# Reshaping a nanobody against RsfS

The surface this nanobody covered was a stretch of β-strands, largely hydrophobic but carrying acidic side chains, flanked by a loop and a helical region. It belonged to the ribosomal silencing factor RsfS from Gammaproteobacteria.

Here was the target: MMINEVKDKLMEALDEVKAINPVAFDVEGLVSYADWVVIASATSNPHLKAMVRKSEEAMLKAGIKPIGIEGNNGSSEWILIDFGDIVLHLFTEEKRDFYNLEKLFVRAD

And here was the starting nanobody: QVQLAETGGGLVQPGGARTLSCAASESISIFILMGWYRQAPGKPRELVAEILGSRLTSYGDSLKGRFTISRDNAANTVNLQMNNLAPEDTALYYCNAYEGRRGGYVDYWGQGTQVTVSS

Here is the predicted structure of the unmutated complex.
């Protein structure tokens, strides 16, 4: 399965679990660690956990296991899942706005 | 008020190694992205390395393999290990930290530390 097709499957999974505003950034050549960065928001901590499980299940069906998972500050308000060529950031809405990480992945005009 | 302080610069022989360290006046955990840049005389400032979270690293062209960035949460520092240094690596090296804000962001910069590789 091509990496763009895998990314689309992840986006479908996030939509199925009702992730808020999932977006995918083509970062090939922009960063050294991935081809795609996906960012989505959760409405609550339980929703965040459900999004993690759904994402892992979808990626496993594509034969991809996480290389690593990390949360920031132990609160589970930001979770980073490293799938290799795809990196997933899951935030509560407040922390998504606070970190404003999306600005880093917009290509220069 | 966030302050960044670089240490570890100095004179080094070609082929040598050096570790630069960046200490922050605040916990580095508030900075999702930190990095190192360098500027040689008459050249624009360029990315050397950056680290997002604790594991996602990116490097400037041709620097991967020679340079390694890492976070040290216990020491509250971001470190740059430089190996096999050459005269073209001579530059002022700056630490940078990104702080997100609603509708924007702020970059913090240190004063820089000089690395000079003898020819």

Numbering ran sequentially along each chain, with no antibody scheme. Every structure and verdict here came from prediction, and no affinity was measured. Each candidate was made from the best design so far, the incumbent, and compared with it.

## S29T/Y98S

In the starting binder, S29 of CDR1 had no steady target contact. Y98 of CDR3 lay against target L104 and hydrogen-bonded to the backbone of target N100.

Scoring S29T/Y98S suggested poorer binding, so the starting design stayed. The candidate could not be placed reliably on the target. Losing the tyrosine was a plausible cause, though the mutations were not separated.

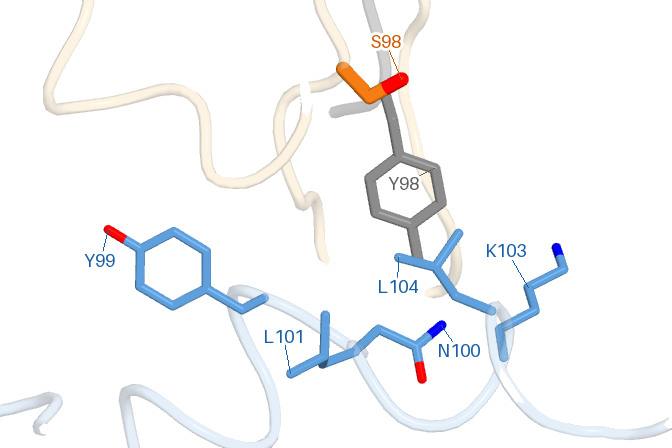
Y98S near target Y99, N100, L101 and L104, with the old side chain gray, the new one orange and the target's residues blue. Throughout, dashed lines are the polar contacts of just the one model drawn; the text counts only contacts that most of the models share.

## R55F

Over in CDR2, binder R55 rested against target E70 and formed a salt bridge with target D82.

With R55F, recognition of the target was predicted to improve, and this became the incumbent. The phenylalanine settled against target G68, L80 and D82, while the backbone of binder T57 gained a hydrogen bond to target S32. Apparently, covering these strands with a flat, nonpolar ring was worth more than the salt bridge.

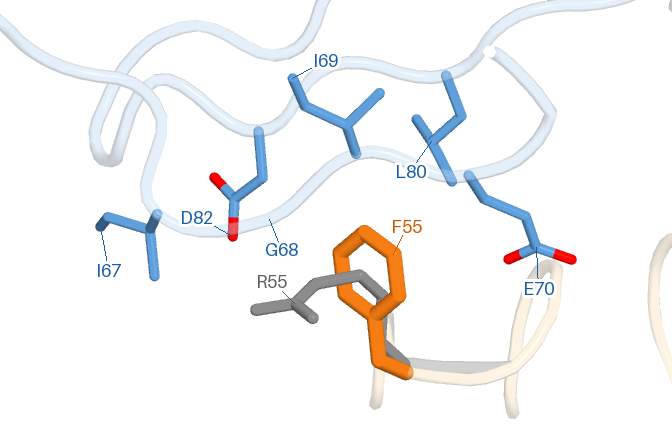
R55F beside target G68, E70, L80 and D82.

## S58G/R101G

Binder S58, in CDR2, hydrogen-bonded to target S32 and leaned on target Y33. Binder R101, in CDR3, bonded through its backbone to target N100.

The modelled grip of S58G/R101G tightened, and both mutations were carried forward. G58 only grazed the target loop, while G101 made a backbone-to-backbone hydrogen bond with target F98. Other contacts came and went: binder L52 reached target L80 and binder Y98 reached target L101, but binder L33 left target L104. Glycine's flexibility may have let the binder reseat, though neither mutation could be credited alone.

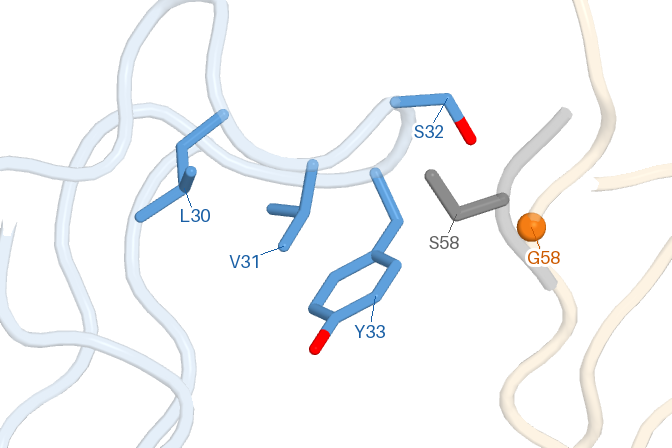
S58G beside target V31, S32 and Y33.

## Y98P/G101M

Binder Y98 now lay against target L101 and L104 and hydrogen-bonded to the backbone of target Y99 and N100. Binder G101 held its bond to target F98.

Once Y98P/G101M was made, the binder was expected to grip more loosely than the incumbent. Proline kept only the contact with target L104, and methionine merely brushed target Y99. The lost CDR3 hydrogen bonds probably outweighed new contacts from binder E50 to target S32 and Y33.

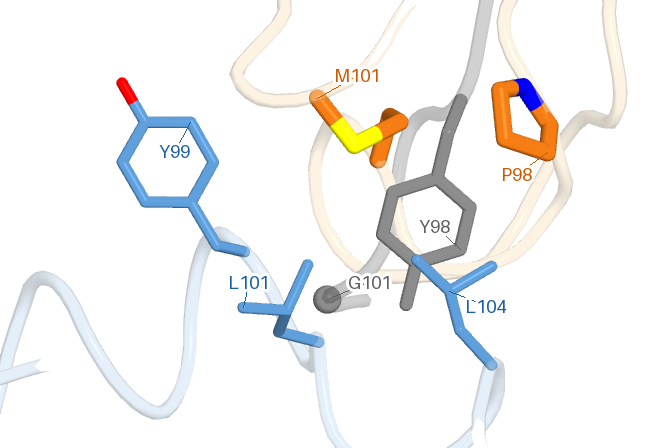
Y98P/G101M near target Y99, L101 and L104, with the old binder laid onto the new pose.

## I32V/G101E

In CDR1, binder I32 nestled among target W78, F91, Y99 and L101. Binder G101 was bonded to the backbone of target F98.

The I32V/G101E variant was predicted to leave the binder far less able to bind. The shorter valine no longer reached target F91, and the backbone of E101 bonded to target N100 in place of F98. A less well filled hydrophobic patch, a shifted CDR3, or both could have been responsible.

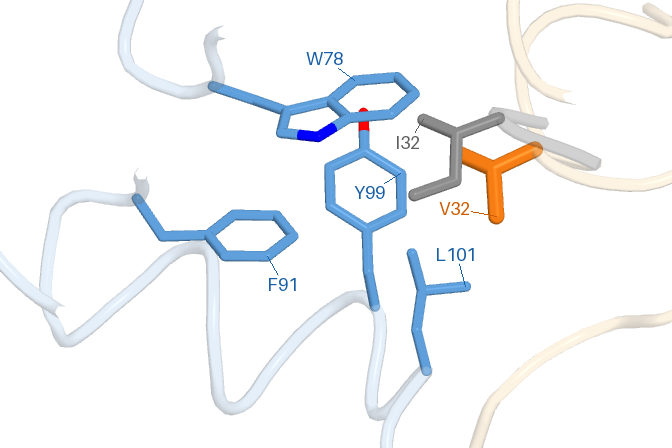
I32V among target W78, F91, Y99 and L101.

## S54R/G104S

Binder S54, in CDR2, hydrogen-bonded to target E70 through both backbone and side chain. Binder G104, in CDR3, skimmed target N100 and K103.

S54R/G104S was computed to be strongly affinity-lowering. Arginine lay against target E70 and kept the backbone bond, but the side-chain bond vanished. S104 found no steady partner, and binder I32 lost target F91. An opposite charge seemed no substitute for serine's hydroxyl, although G104S may have contributed.

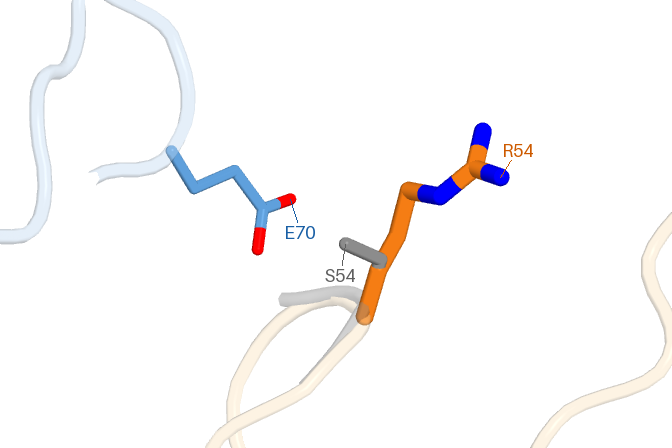
S54R beside target E70.

## S54E/F55R

Binder S54 was hydrogen-bonded to target E70, and its neighbour F55 spread across target G68, I69, E70, L80 and D82.

Scoring S54E/F55R suggested much poorer binding. Both new residues made backbone bonds to target E70, and the arginine also rested against it, but the hydroxyl bond and the ring's broad coverage were gone. Binder I32 also lost target F91. Any of these losses could have mattered.

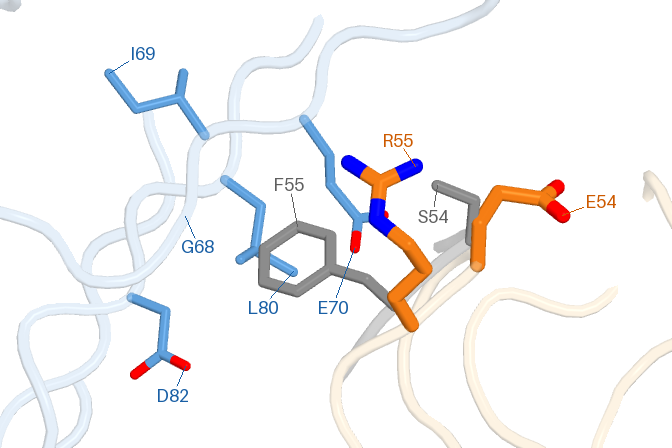
S54E/F55R with target G68, I69, E70, L80 and D82.

## F55L

This candidate exchanged binder F55, lying across the target strands from G68 to D82, for leucine.

With F55L, recognition was predicted to deteriorate sharply. No dependable bound arrangement emerged, so there were no new contacts to inspect. Since leucine is also hydrophobic, the site seemed to favor the ring's breadth and flatness in particular.

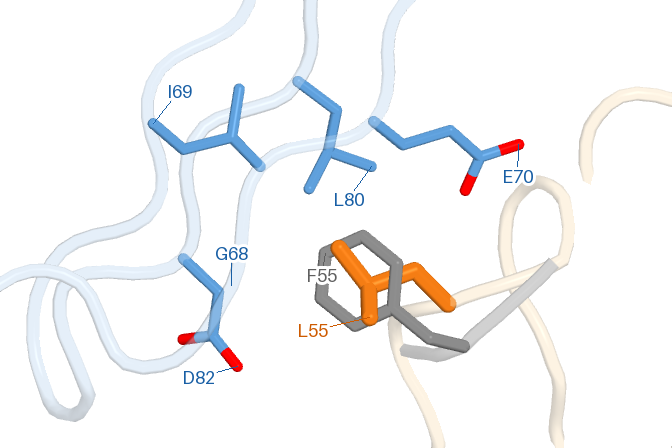
F55L with target G68, I69, E70, L80 and D82.

## I32F/Y98L

Binder I32 sat in the hydrophobic patch around target W78 and F91. Binder Y98 met target L101 and L104 and bonded to the nearby target backbone.

The predicted grip of I32F/Y98L loosened greatly, and its position on the target became uncertain. Phenylalanine may have crowded the patch, and leucine had no hydroxyl to offer, but their effects could not be disentangled.

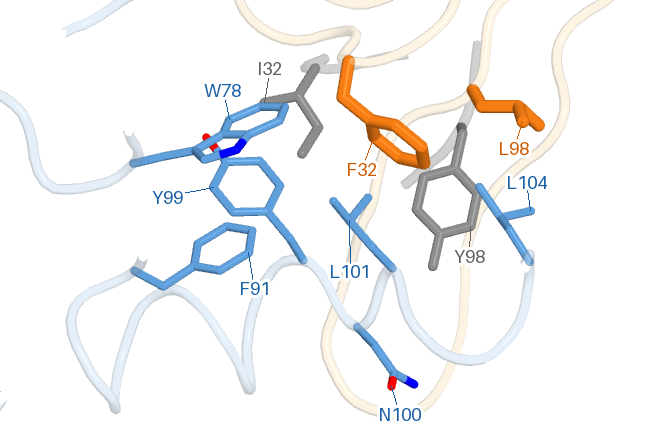
I32F/Y98L with target W78, F91, Y99, N100, L101 and L104.

## S54E/G101R

Here glutamate replaced binder S54, the partner of target E70, and arginine returned in place of binder G101, the partner of target F98.

With both made, the binder was expected to hold on far more loosely than the incumbent. E54 kept its backbone bond but brought a negative charge close to target E70, while the backbone of R101 bonded to target N100. Charge repulsion and the lost bond to target F98 were both plausible costs.

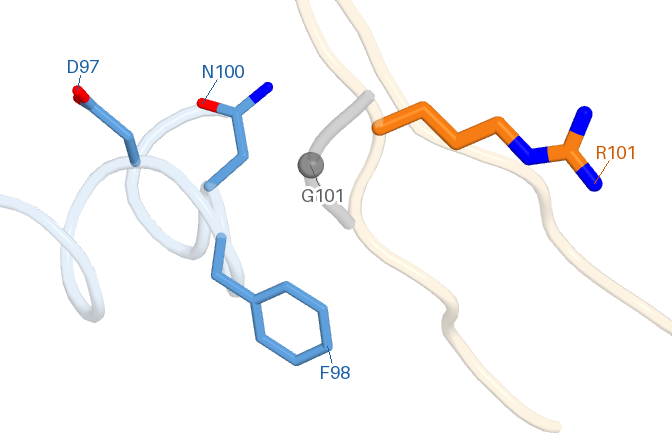
G101R near target D97, F98 and N100.

## E50K/Y105F

Binder E50, in CDR2, only brushed target Y33, and binder Y105, in CDR3, only brushed target K103.

E50K/Y105F was predicted to leave the binder much less able to bind. There was no trustworthy placement, and the light original contacts did not explain the drop. The charge reversal was the more drastic chemical change, but it was not tested alone.

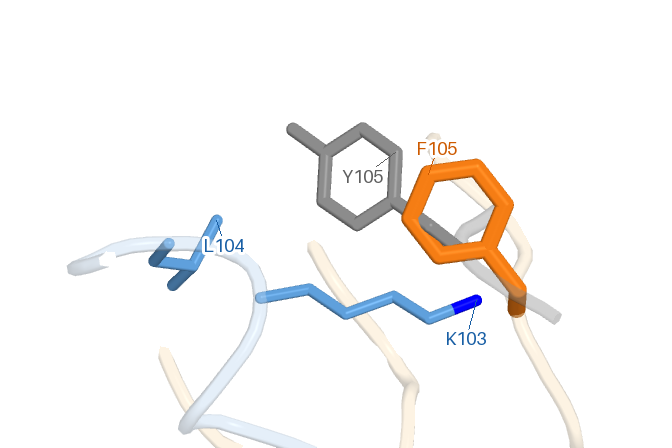
Y105F near target K103 and L104, with the variant laid onto the earlier design's pose.

## G100P

Binder G100, in CDR3, made only glancing contact with target F98 and Y99.

G100P was computed to be affinity-lowering. Proline pressed more fully against both, but binder I32 lost target F91 and binder Y98 lost target L101. A stiffer backbone may have bought local contact at the expense of the surrounding fit.

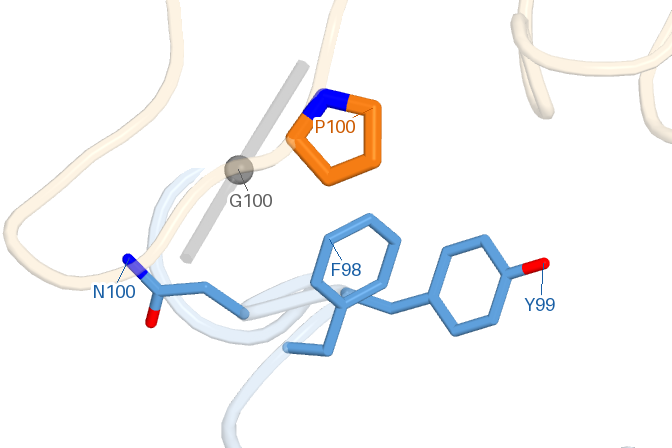
G100P beside target F98, Y99 and N100.

## S54N

Binder S54, bonded to target E70 by backbone and hydroxyl, became asparagine, another neutral polar residue.

Scoring S54N suggested far poorer binding. Yet asparagine kept both kinds of bond and also lay against target E70, while binder E50 and Y105 gained contacts. The contacts did not explain this result, though perhaps only a residue as small as serine fitted comfortably.

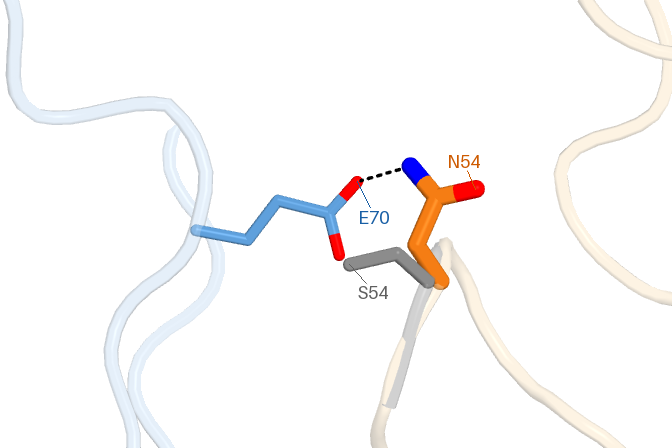
S54N beside target E70.

## Y98R

Binder Y98 lay on target L101 and L104, with its hydroxyl bonded to the backbone of target Y99 and N100.

With Y98R, recognition was expected to deteriorate severely. Arginine retained only the contact with target L104, and the backbone of binder G101 switched from target F98 to N100. Tyrosine's combination of ring and hydroxyl probably helped to position CDR3.

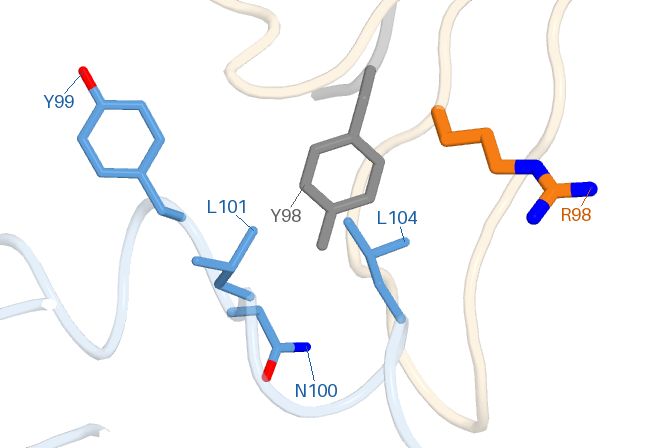
Y98R with target Y99, N100, L101 and L104.

## F55N

Binder F55, covering target G68, I69, E70, L80 and D82, was exchanged for asparagine.

The modelled grip of F55N loosened drastically, and no binding geometry could be trusted. A small amide presumably could not cover the strands as the ring had, in keeping with the results for leucine and arginine.

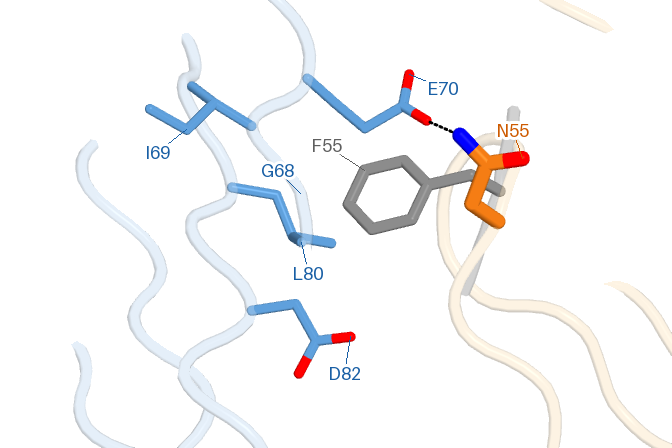
F55N with target G68, I69, E70, L80 and D82.

## I32Y

Back in CDR1, tyrosine replaced binder I32, which touched target W78, F91, Y99 and L101.

Once I32Y was made, the binder was predicted to grip far more loosely than the incumbent, and its placement was unresolved. Together with the valine and phenylalanine candidates, this suggested a patch suited to isoleucine's size and shape.

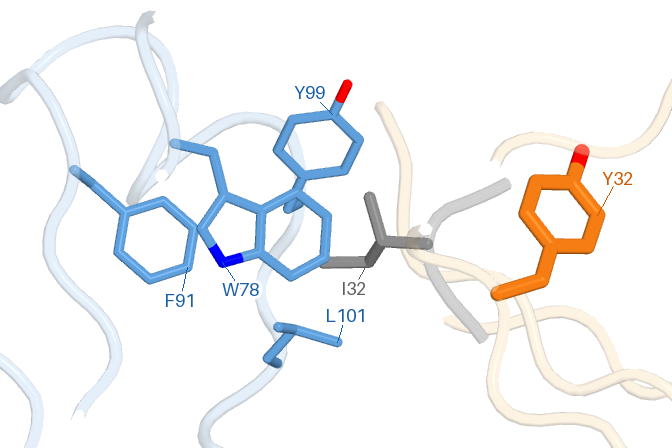
I32Y among target W78, F91, Y99 and L101.

## E50D/G100L

Binder E50 grazed target Y33, and binder G100 lightly met target F98 and Y99.

E50D/G100L was expected to leave the binder far less able to bind. Without a reliable complex, the cause stayed open. Leucine, like proline, may have restricted a loop that relied on glycine, but shortening the acidic side chain could also have mattered.

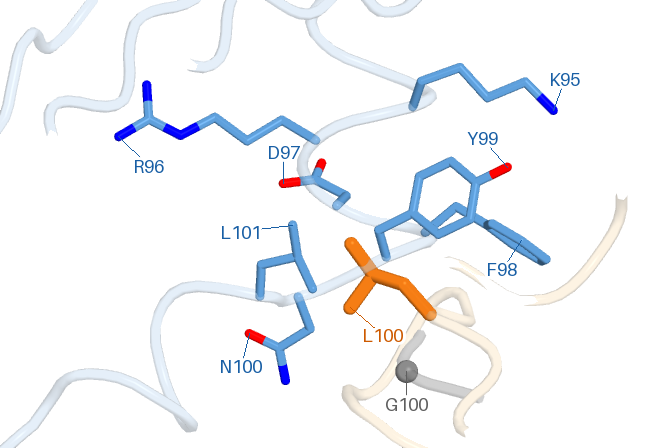
G100L near target D97, F98, Y99 and N100, with the variant laid onto the earlier design's pose.

## T57S/Y105E

Binder T57, in CDR2, just reached target Y33, and binder Y105, in CDR3, just reached target K103.

T57S/Y105E was computed to be affinity-enhancing and became the incumbent. S57 skimmed target S32 and Y33, and E105 still only brushed target K103, so the contacts offered little explanation. Attraction between glutamate and lysine was conceivable, but no salt bridge appeared and neither mutation was isolated.

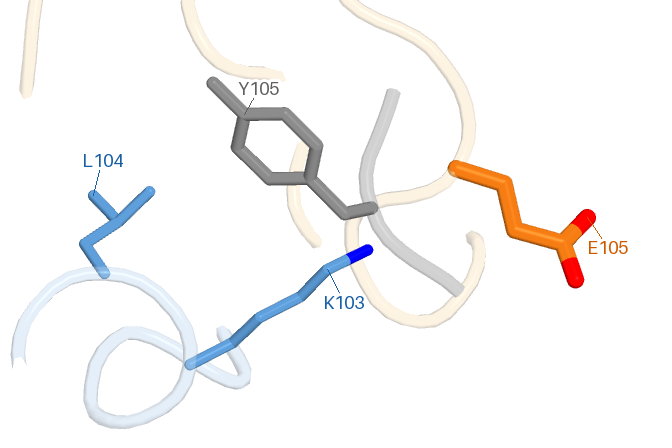
Y105E near target K103 and L104.

## R55F/T57S/S58G/R101G/Y105E

That incumbent was the best design overall. It was predicted to bind far better than the starting nanobody, with a confidently modelled interface.

Here was its sequence: QVQLAETGGGLVQPGGARTLSCAASESISIFILMGWYRQAPGKPRELVAEILGSFLSGYGDSLKGRFTISRDNAANTVNLQMNNLAPEDTALYYCNAYEGGRGGEVDYWGQGTQVTVSS

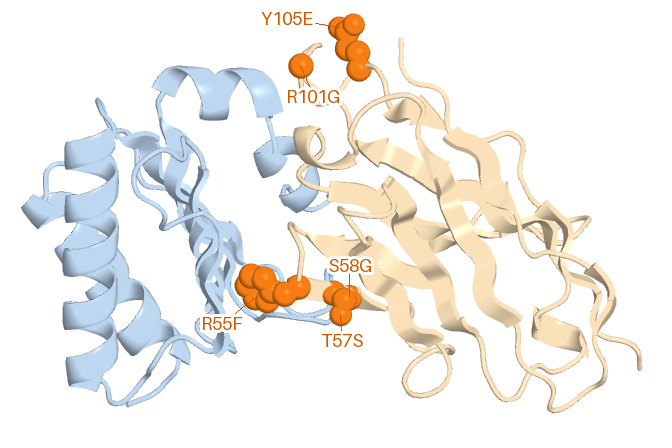
The whole final complex, with the target pale blue, the binder pale orange and the side chains that differ from the start as orange spheres.

So what did RsfS want from a binder? The predictions favored an interface carried by binder I32, S54, F55 and Y98. That meant a branched, medium-sized hydrophobe at 32 for the patch around target W78 and F91, and a small hydroxyl at 54 for target E70. It meant a flat aromatic ring at 55 across the strands, and a tyrosine at 98 to meet both the target's leucines and its backbone. Binder L52 and L56 added nonpolar contact and binder Y59 a backbone bond, although none of them was varied.

More tentatively, the predictions favored glycine at binder positions 100 and 101, beside target F98. The support for binder G101, like that for E50, S57, G58 and E105, came only from paired mutations.

They argued against resizing binder I32, enlarging S54, removing the ring from F55 or Y98, and stiffening CDR3 with proline. Extra contacts alone were a poor guide, since binder E50 gained hydrogen bonds to target S32 only in candidates predicted to bind worse. What the predictions favored most consistently was keeping the right shape and chemistry at binder positions 32, 54, 55 and 98.